Varying a minibinder against a YrbI family phosphatase

The target is a YrbI family phosphatase from Bacteroidales, or possibly one domain of it. The site spans the edge of a beta strand and the helices and loops around it. Every structure and binding effect described here is predicted, not measured.

Target sequence: MSSIAYDLTRIRAVAFDVDGVLSPSTIPMSNDGIPQRMANIKDGYALQLAARLGLKIVIITGANTPALLTRYSTLGIHDIYLKASHKLPVLEQWMKENGLEPHEVAYCGDDIPDIPAMKAVGLAVAPRDAAVEVRDLASYISPFNGGYGVARDLIEQILKAKGQWLADAEAFGW

Starting minibinder, 67 residues: SIAFYRRVFAPTFARLRLGETLVVRFYFMDEDADEPDENGDPPLIKTNFTLRRDPAGAVSLEIVESR

A model of the two together, with the target as the first chain:
């Protein structure tokens, strides 16, 4: 049974911030001062499976590094928006292009810049360590901290609700 | 440059199946633009990367940029 008080069978799309969501809020810096983001492997499995099953996934981040194009394109993700100083305009355009209504979209964000986008969707999701204002807004607070399984938690529950988790042999490869 | 993005997508090309096409959409706000959009924001630049692996295994990258 899902721990999310929302009809997850309505969800056709999920939007993720990177920092504090797909990657931890604390980021190692290289000697040249370049952020060295981490990638969660369990999130990667879930993201790739969901993309293959037709769940629409968008990455919307203020970060500006080609490593994110490499990382998420290898998972089969089509929509990767970097250098997005304002998340809402990108999200709204993407929803329009894909014929998505707010009740069909989940947005996972962790900090103040995510708030307008979270208000624009039917299912607002926050990691456990999100900013207090973000957690107060969220319809669901994941038990996982950002970068430590939040995307896996959300996607697994969505796919289970749709009967698509462990549904065929494709689940056992990646 | 195309050479740069071929390196960025090299791991993705290696994972494409024969005959597979993957379109990756990349967006950024052009904060250096002279004119804002209709909402007063920096204009968005859209780049579509089309990654193909043909049935013979050859890979190709097409880049289309628009506003």

The binder's first helix lies across target P66, L69, T70, S73 and T74, while its first strand pairs with the target backbone from H78 to L82. Each round mutates the incumbent, the best design so far, and is judged against it.

Round 1 combines F9Y and R15Q. Binder F9 rests on target L69 and S73, while binder R15 hydrogen-bonds to target Q48 and the T74 backbone, near the like-charged R52. Does predicted binding go up, go down or stay flat? Down, sharply. The variant cannot be placed reliably on the target. A buried hydroxyl or lost arginine bonds could be responsible, but the two mutations cannot be separated.

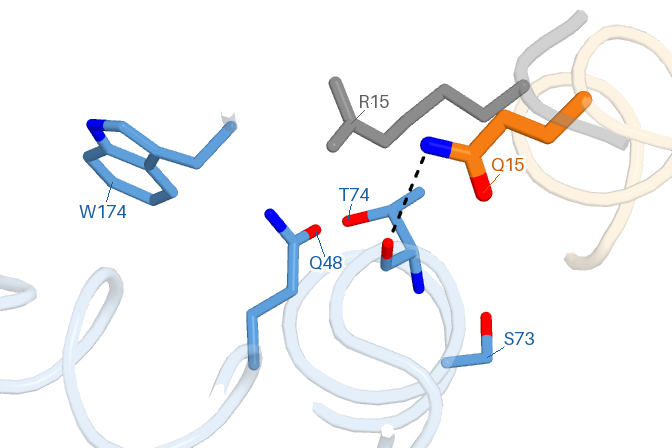
R15Q beside target Q48, S73, T74 and W174, with the old side chain gray, the new one orange and target residues blue. Dashes in these pictures mark polar contacts in a single prediction; the description keeps to bonds found in a majority of the models.

Round 2 makes V8M and T12L in the helix. Binder V8 touches target P66 and L69, and binder T12 packs against and hydrogen-bonds with target S73 and T74. Is the prediction a stronger binder, a weaker one or no change? A much weaker one, with no dependable bound arrangement. Larger side chains may crowd this face, and leucine lacks threonine's hydroxyl, though neither cause is isolated.

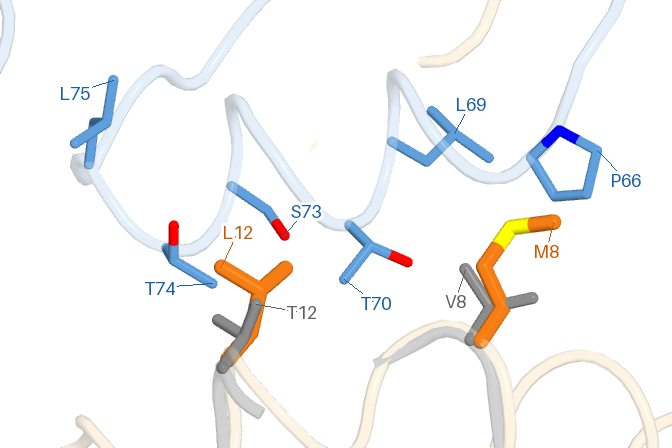
V8M and T12L, overlaid on the earlier pose, near target P66, L69, S73 and T74.

Round 3 pairs F9D with L22S. Binder F9 covers target L69 and S73, and binder L22, on the first strand, meets target G76 and H78. Is this a predicted upgrade? No, a large downgrade, and the binder's placement is uncertain. Both mutations swap a hydrophobic side chain for a small polar one, so lost packing at either position is a plausible cause.

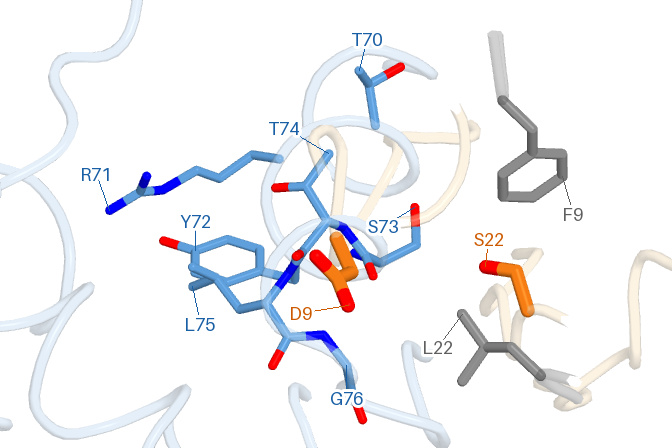
F9D and L22S, overlaid on the earlier pose, along target T70 to G76.

Round 4 tries F26H on the first strand, where the phenylalanine lies against target L69 and L82. Is that bad news for modelled binding? No, it is neutral, and the starting design stays. Histidine reaches the same two leucines, suggesting that a smaller, more polar ring can cover them adequately.

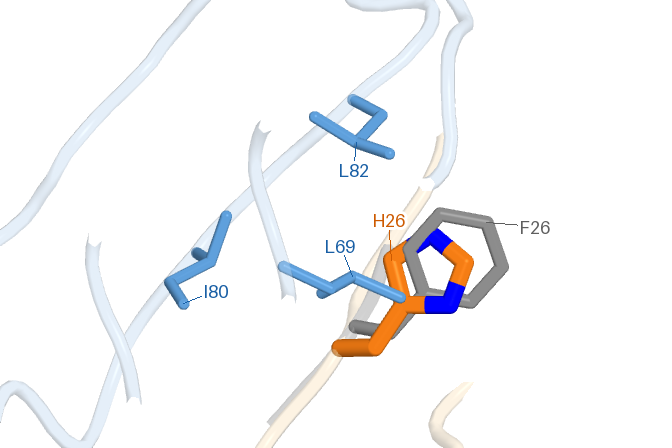
F26H with target L69, I80 and L82.

Round 5 makes L22K, replacing the leucine that touches target G76 and H78. Is predicted binding impaired? Yes, and the model offers no trustworthy contacts to inspect. This single mutation shows that position 22 matters, perhaps because a charged tip is poorly accommodated against the target loop.

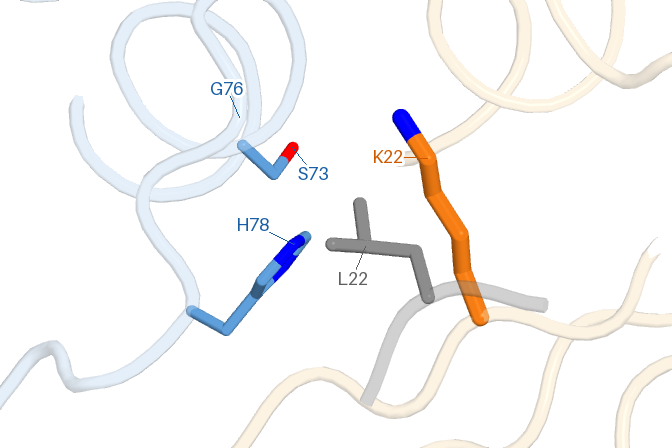
L22K beside target S73, G76 and H78.

Round 6 introduces F26W, enlarging the ring that contacts target L69 and L82. Is computed binding up, down or flat? Flat. Tryptophan keeps both contacts, while binder V8 gains packing with target T70 and binder F49 with target L69. The additions bring no evident benefit, and the mutation is not kept.

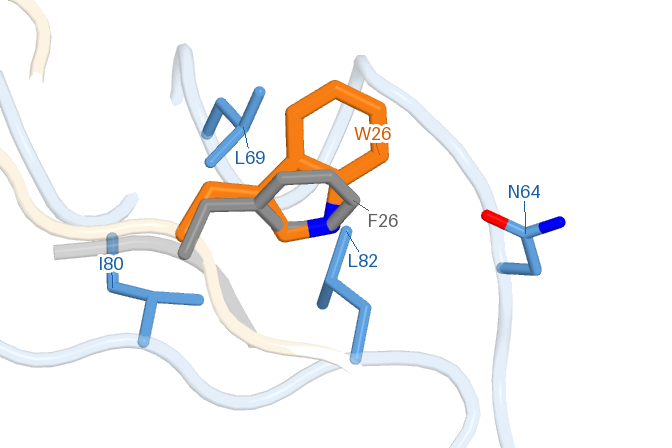
F26W among target N64, L69, I80 and L82.

Round 7 tests M29Q on the first strand, where methionine only grazes target K83, H86 and P89. Should we expect stronger binding, weaker binding or no change? No change, so methionine stays. Glutamine brushes target K83, S85 and H86, and binder Y27 gains a hydrogen bond to target E97. Trading one light touch for another probably matters little.

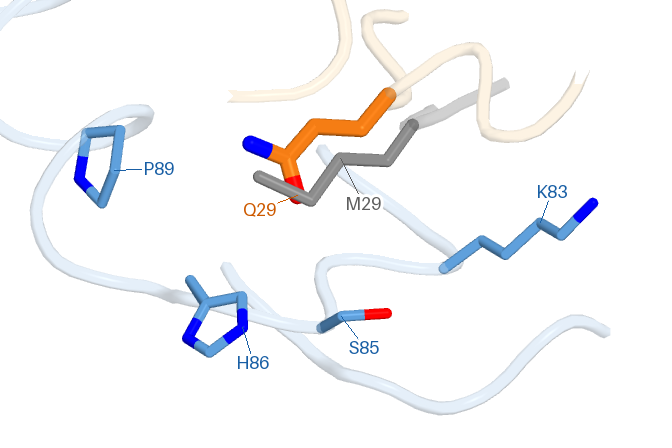
M29Q near target K83, S85, H86 and P89.

Round 8 joins F26V and Y27R. Binder F26 sits on target L69 and L82, while binder Y27 leans on target Y81 and pairs with the L82 backbone. Is this an upgrade in predicted binding? Yes, a large one, and both mutations enter the incumbent. V26 and R27 preserve those contacts, and R27 adds a backbone hydrogen bond with target I80. Binder F28 also gains packing with target L82, and binder M29 with target A84. Valine's preference for strands may help seat this segment, and arginine may suit the nearby acidic target E97, but this round cannot divide the credit.

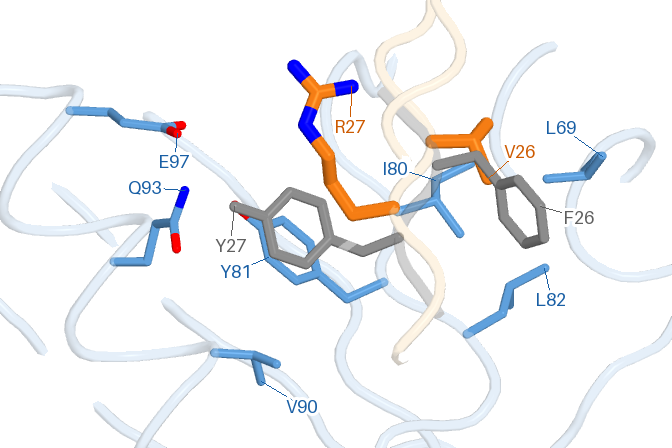
F26V and Y27R with target L69, I80, Y81, L82 and E97.

Round 9 makes R27M. The arginine lies against target Y81 and shares backbone hydrogen bonds with I80 and L82. Is this bad news for binding? Yes, predicted binding suffers, so R27 stays. Methionine retains the Y81 and L82 contacts but lacks the I80 bond. Arginine's side chain evidently contributes, perhaps through its charge or its influence on how the strand sits.

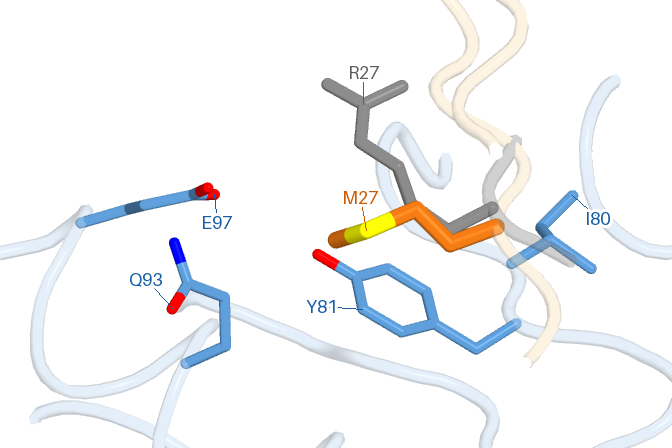
R27M near target I80, Y81, Q93 and E97.

Round 10 tries V23Y at a strand position whose backbone hydrogen-bonds to target H78. Is modelled binding impaired? No, it is preserved, and the incumbent stands. Tyrosine makes the same bond and adds nothing, as seems reasonable for a contact that does not use the side chain.

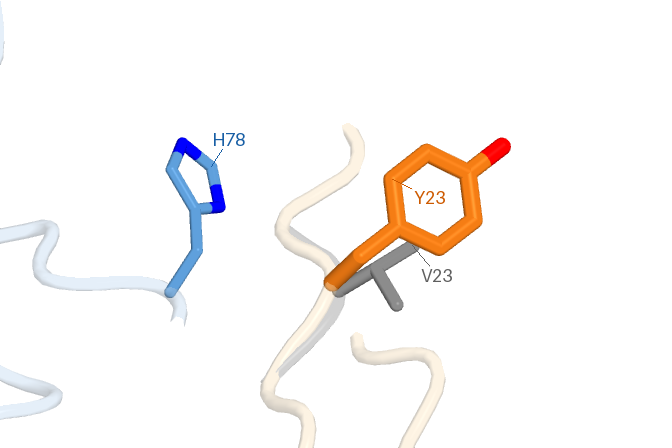
V23Y beside target H78.

Round 11 introduces L22M. In the incumbent, this leucine packs only against target G76. Does predicted binding move up, move down or stay flat? Up, and M22 is carried forward. Methionine reaches target S73 and H78 as well as G76, so its flexible, uncharged chain probably follows the surface more closely. Elsewhere, binder R17 loses both a salt bridge with target E170 and an unfavorable approach to target R52, changes whose net effect is unclear.

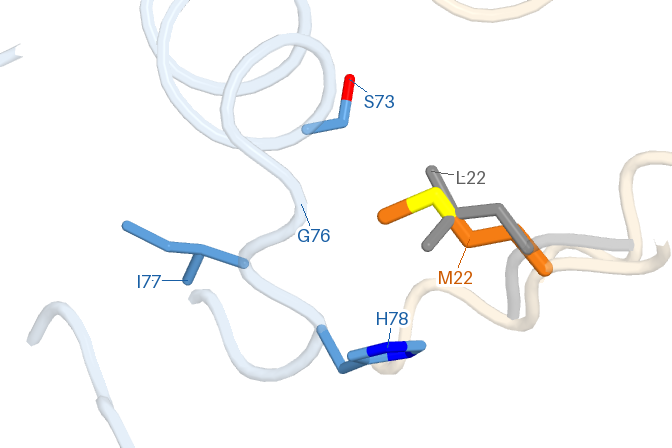
L22M with target S73, G76, I77 and H78.

Round 12 combines V8F and M22Y. Binder V8 touches target P66 and L69, and binder M22 spans target S73, G76 and H78. Does the model give a stronger binder, a weaker one or no change? A weaker one, so neither mutation is kept. Y22 retains the packing and adds hydrogen bonds to the target backbone at S73 and I77, while binder V24 meets target I80. However, F8 loses target L69, and binder T12 no longer packs against target T74. The bulky rings may disturb the helix enough to outweigh the new bonds, though either could be at fault.

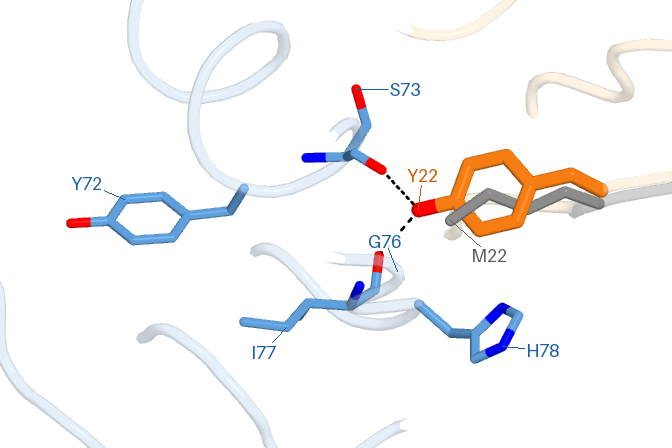
M22Y beside target Y72, S73, G76, I77 and H78.

Round 13 makes R6M at a helix position with no lasting target contact. Is it a predicted upgrade? No, a sideways move, and R6 stays. Methionine makes no consistent contact either, which probably explains why removing the charge has little effect.

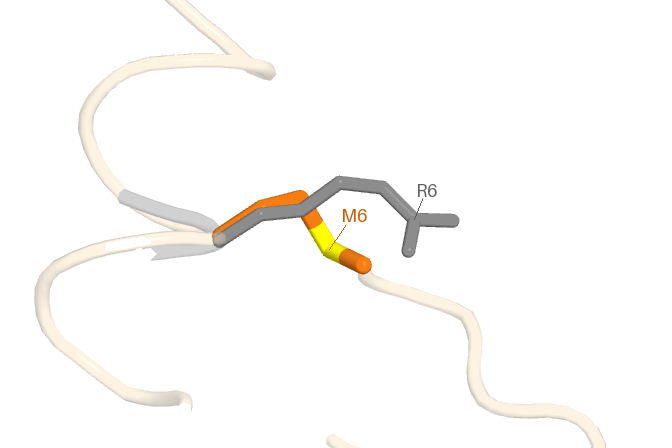
R6M, with no target residue close enough to draw.

Round 14 pairs R27L with F28R. Binder R27 rests on target Y81 and takes part in the strand pairing, while binder F28 covers target L82 and K83. Is this bad news for computed binding? Yes, it falls, and the incumbent holds. L27 keeps Y81 and the L82 backbone bond and also touches target V90, while R28 has the same partners as phenylalanine. The contacts do not explain the decline. Losing R27 would fit round 9, and a positive charge beside target K83 may also be costly.

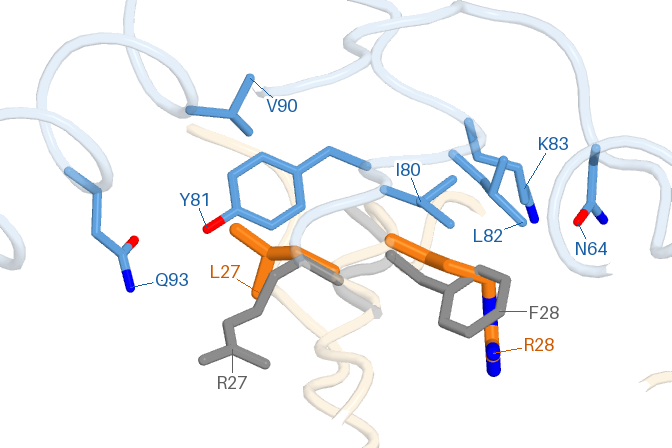
R27L and F28R among target Y81, L82, K83 and V90.

Round 15 tests E31H in a binder loop, where glutamate touches and hydrogen-bonds to target S85. Is predicted binding impaired? No, it is preserved, though the mutation is not adopted. Histidine bonds to the target K83 backbone instead. Binder M29 gains a backbone bond with target L82 but loses H86, and binder V8 loses target L69. These gains and losses may roughly cancel.

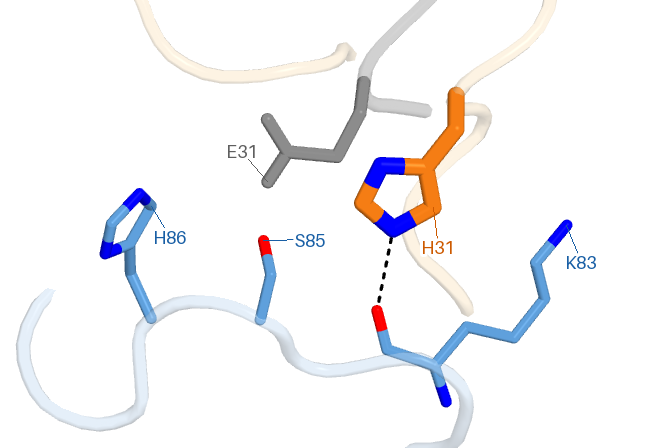
E31H near target K83, S85 and H86.

Round 16 introduces D41Y in a binder loop, where aspartate touches target P89. Is predicted binding up, down or flat? Up, and Y41 joins the incumbent. Tyrosine lies against both H86 and P89 of the target, and binder M29 gains packing with target S85. Aromatic rings often pack well against histidine and proline, which may explain the improvement.

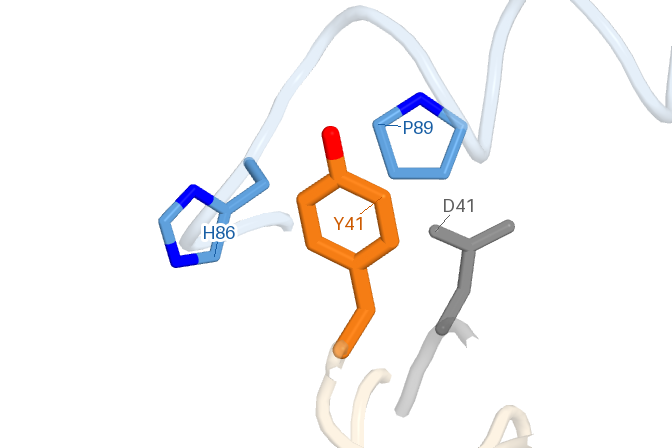
D41Y with target H86 and P89.

The best design overall carries L22M, F26V, Y27R and D41Y. It is predicted to bind far better than the start, and its interface is modelled with confidence.

Final sequence: SIAFYRRVFAPTFARLRLGETMVVRVRFMDEDADEPDENGYPPLIKTNFTLRRDPAGAVSLEIVESR

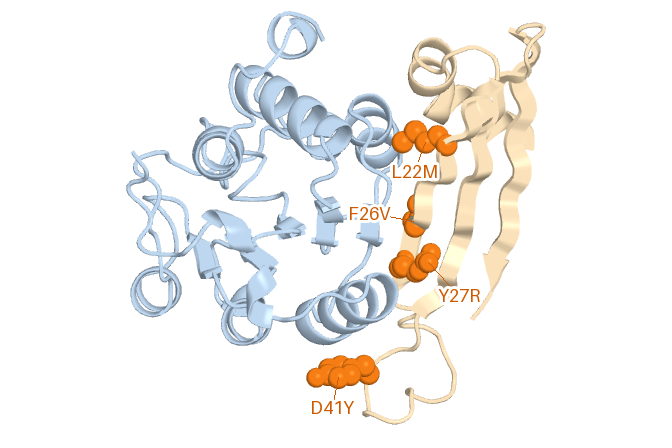
The final complex, with the target pale blue, the binder pale orange and side chains that differ from the start as orange spheres.

The predictions favor a binder that pairs a strand with target H78 to L82 and lays a helix across target P66 to T74. On the binder helix, they favor keeping hydrophobic V8 and F9 alongside the hydrogen-bonding T12 and R15. Every variant altering these fares worse, although each carries two mutations. Binder R25 and K46 form salt bridges with target D79 and E97, respectively, but their importance is untested.

On the binder strand, the predictions favor flexible, nonpolar methionine at 22 and arginine at 27, accompanied by valine at 26 and phenylalanine at 28. At loop position 41, they prefer an aromatic tyrosine over target H86 and P89. Binder positions 6, 23, 29 and 31 tolerate the replacements tried without benefit, as does 26 when one ring replaces another. The choices to avoid are lysine at 22, a hydrophobic chain such as methionine in place of R27 and, less certainly, extra bulk at 8.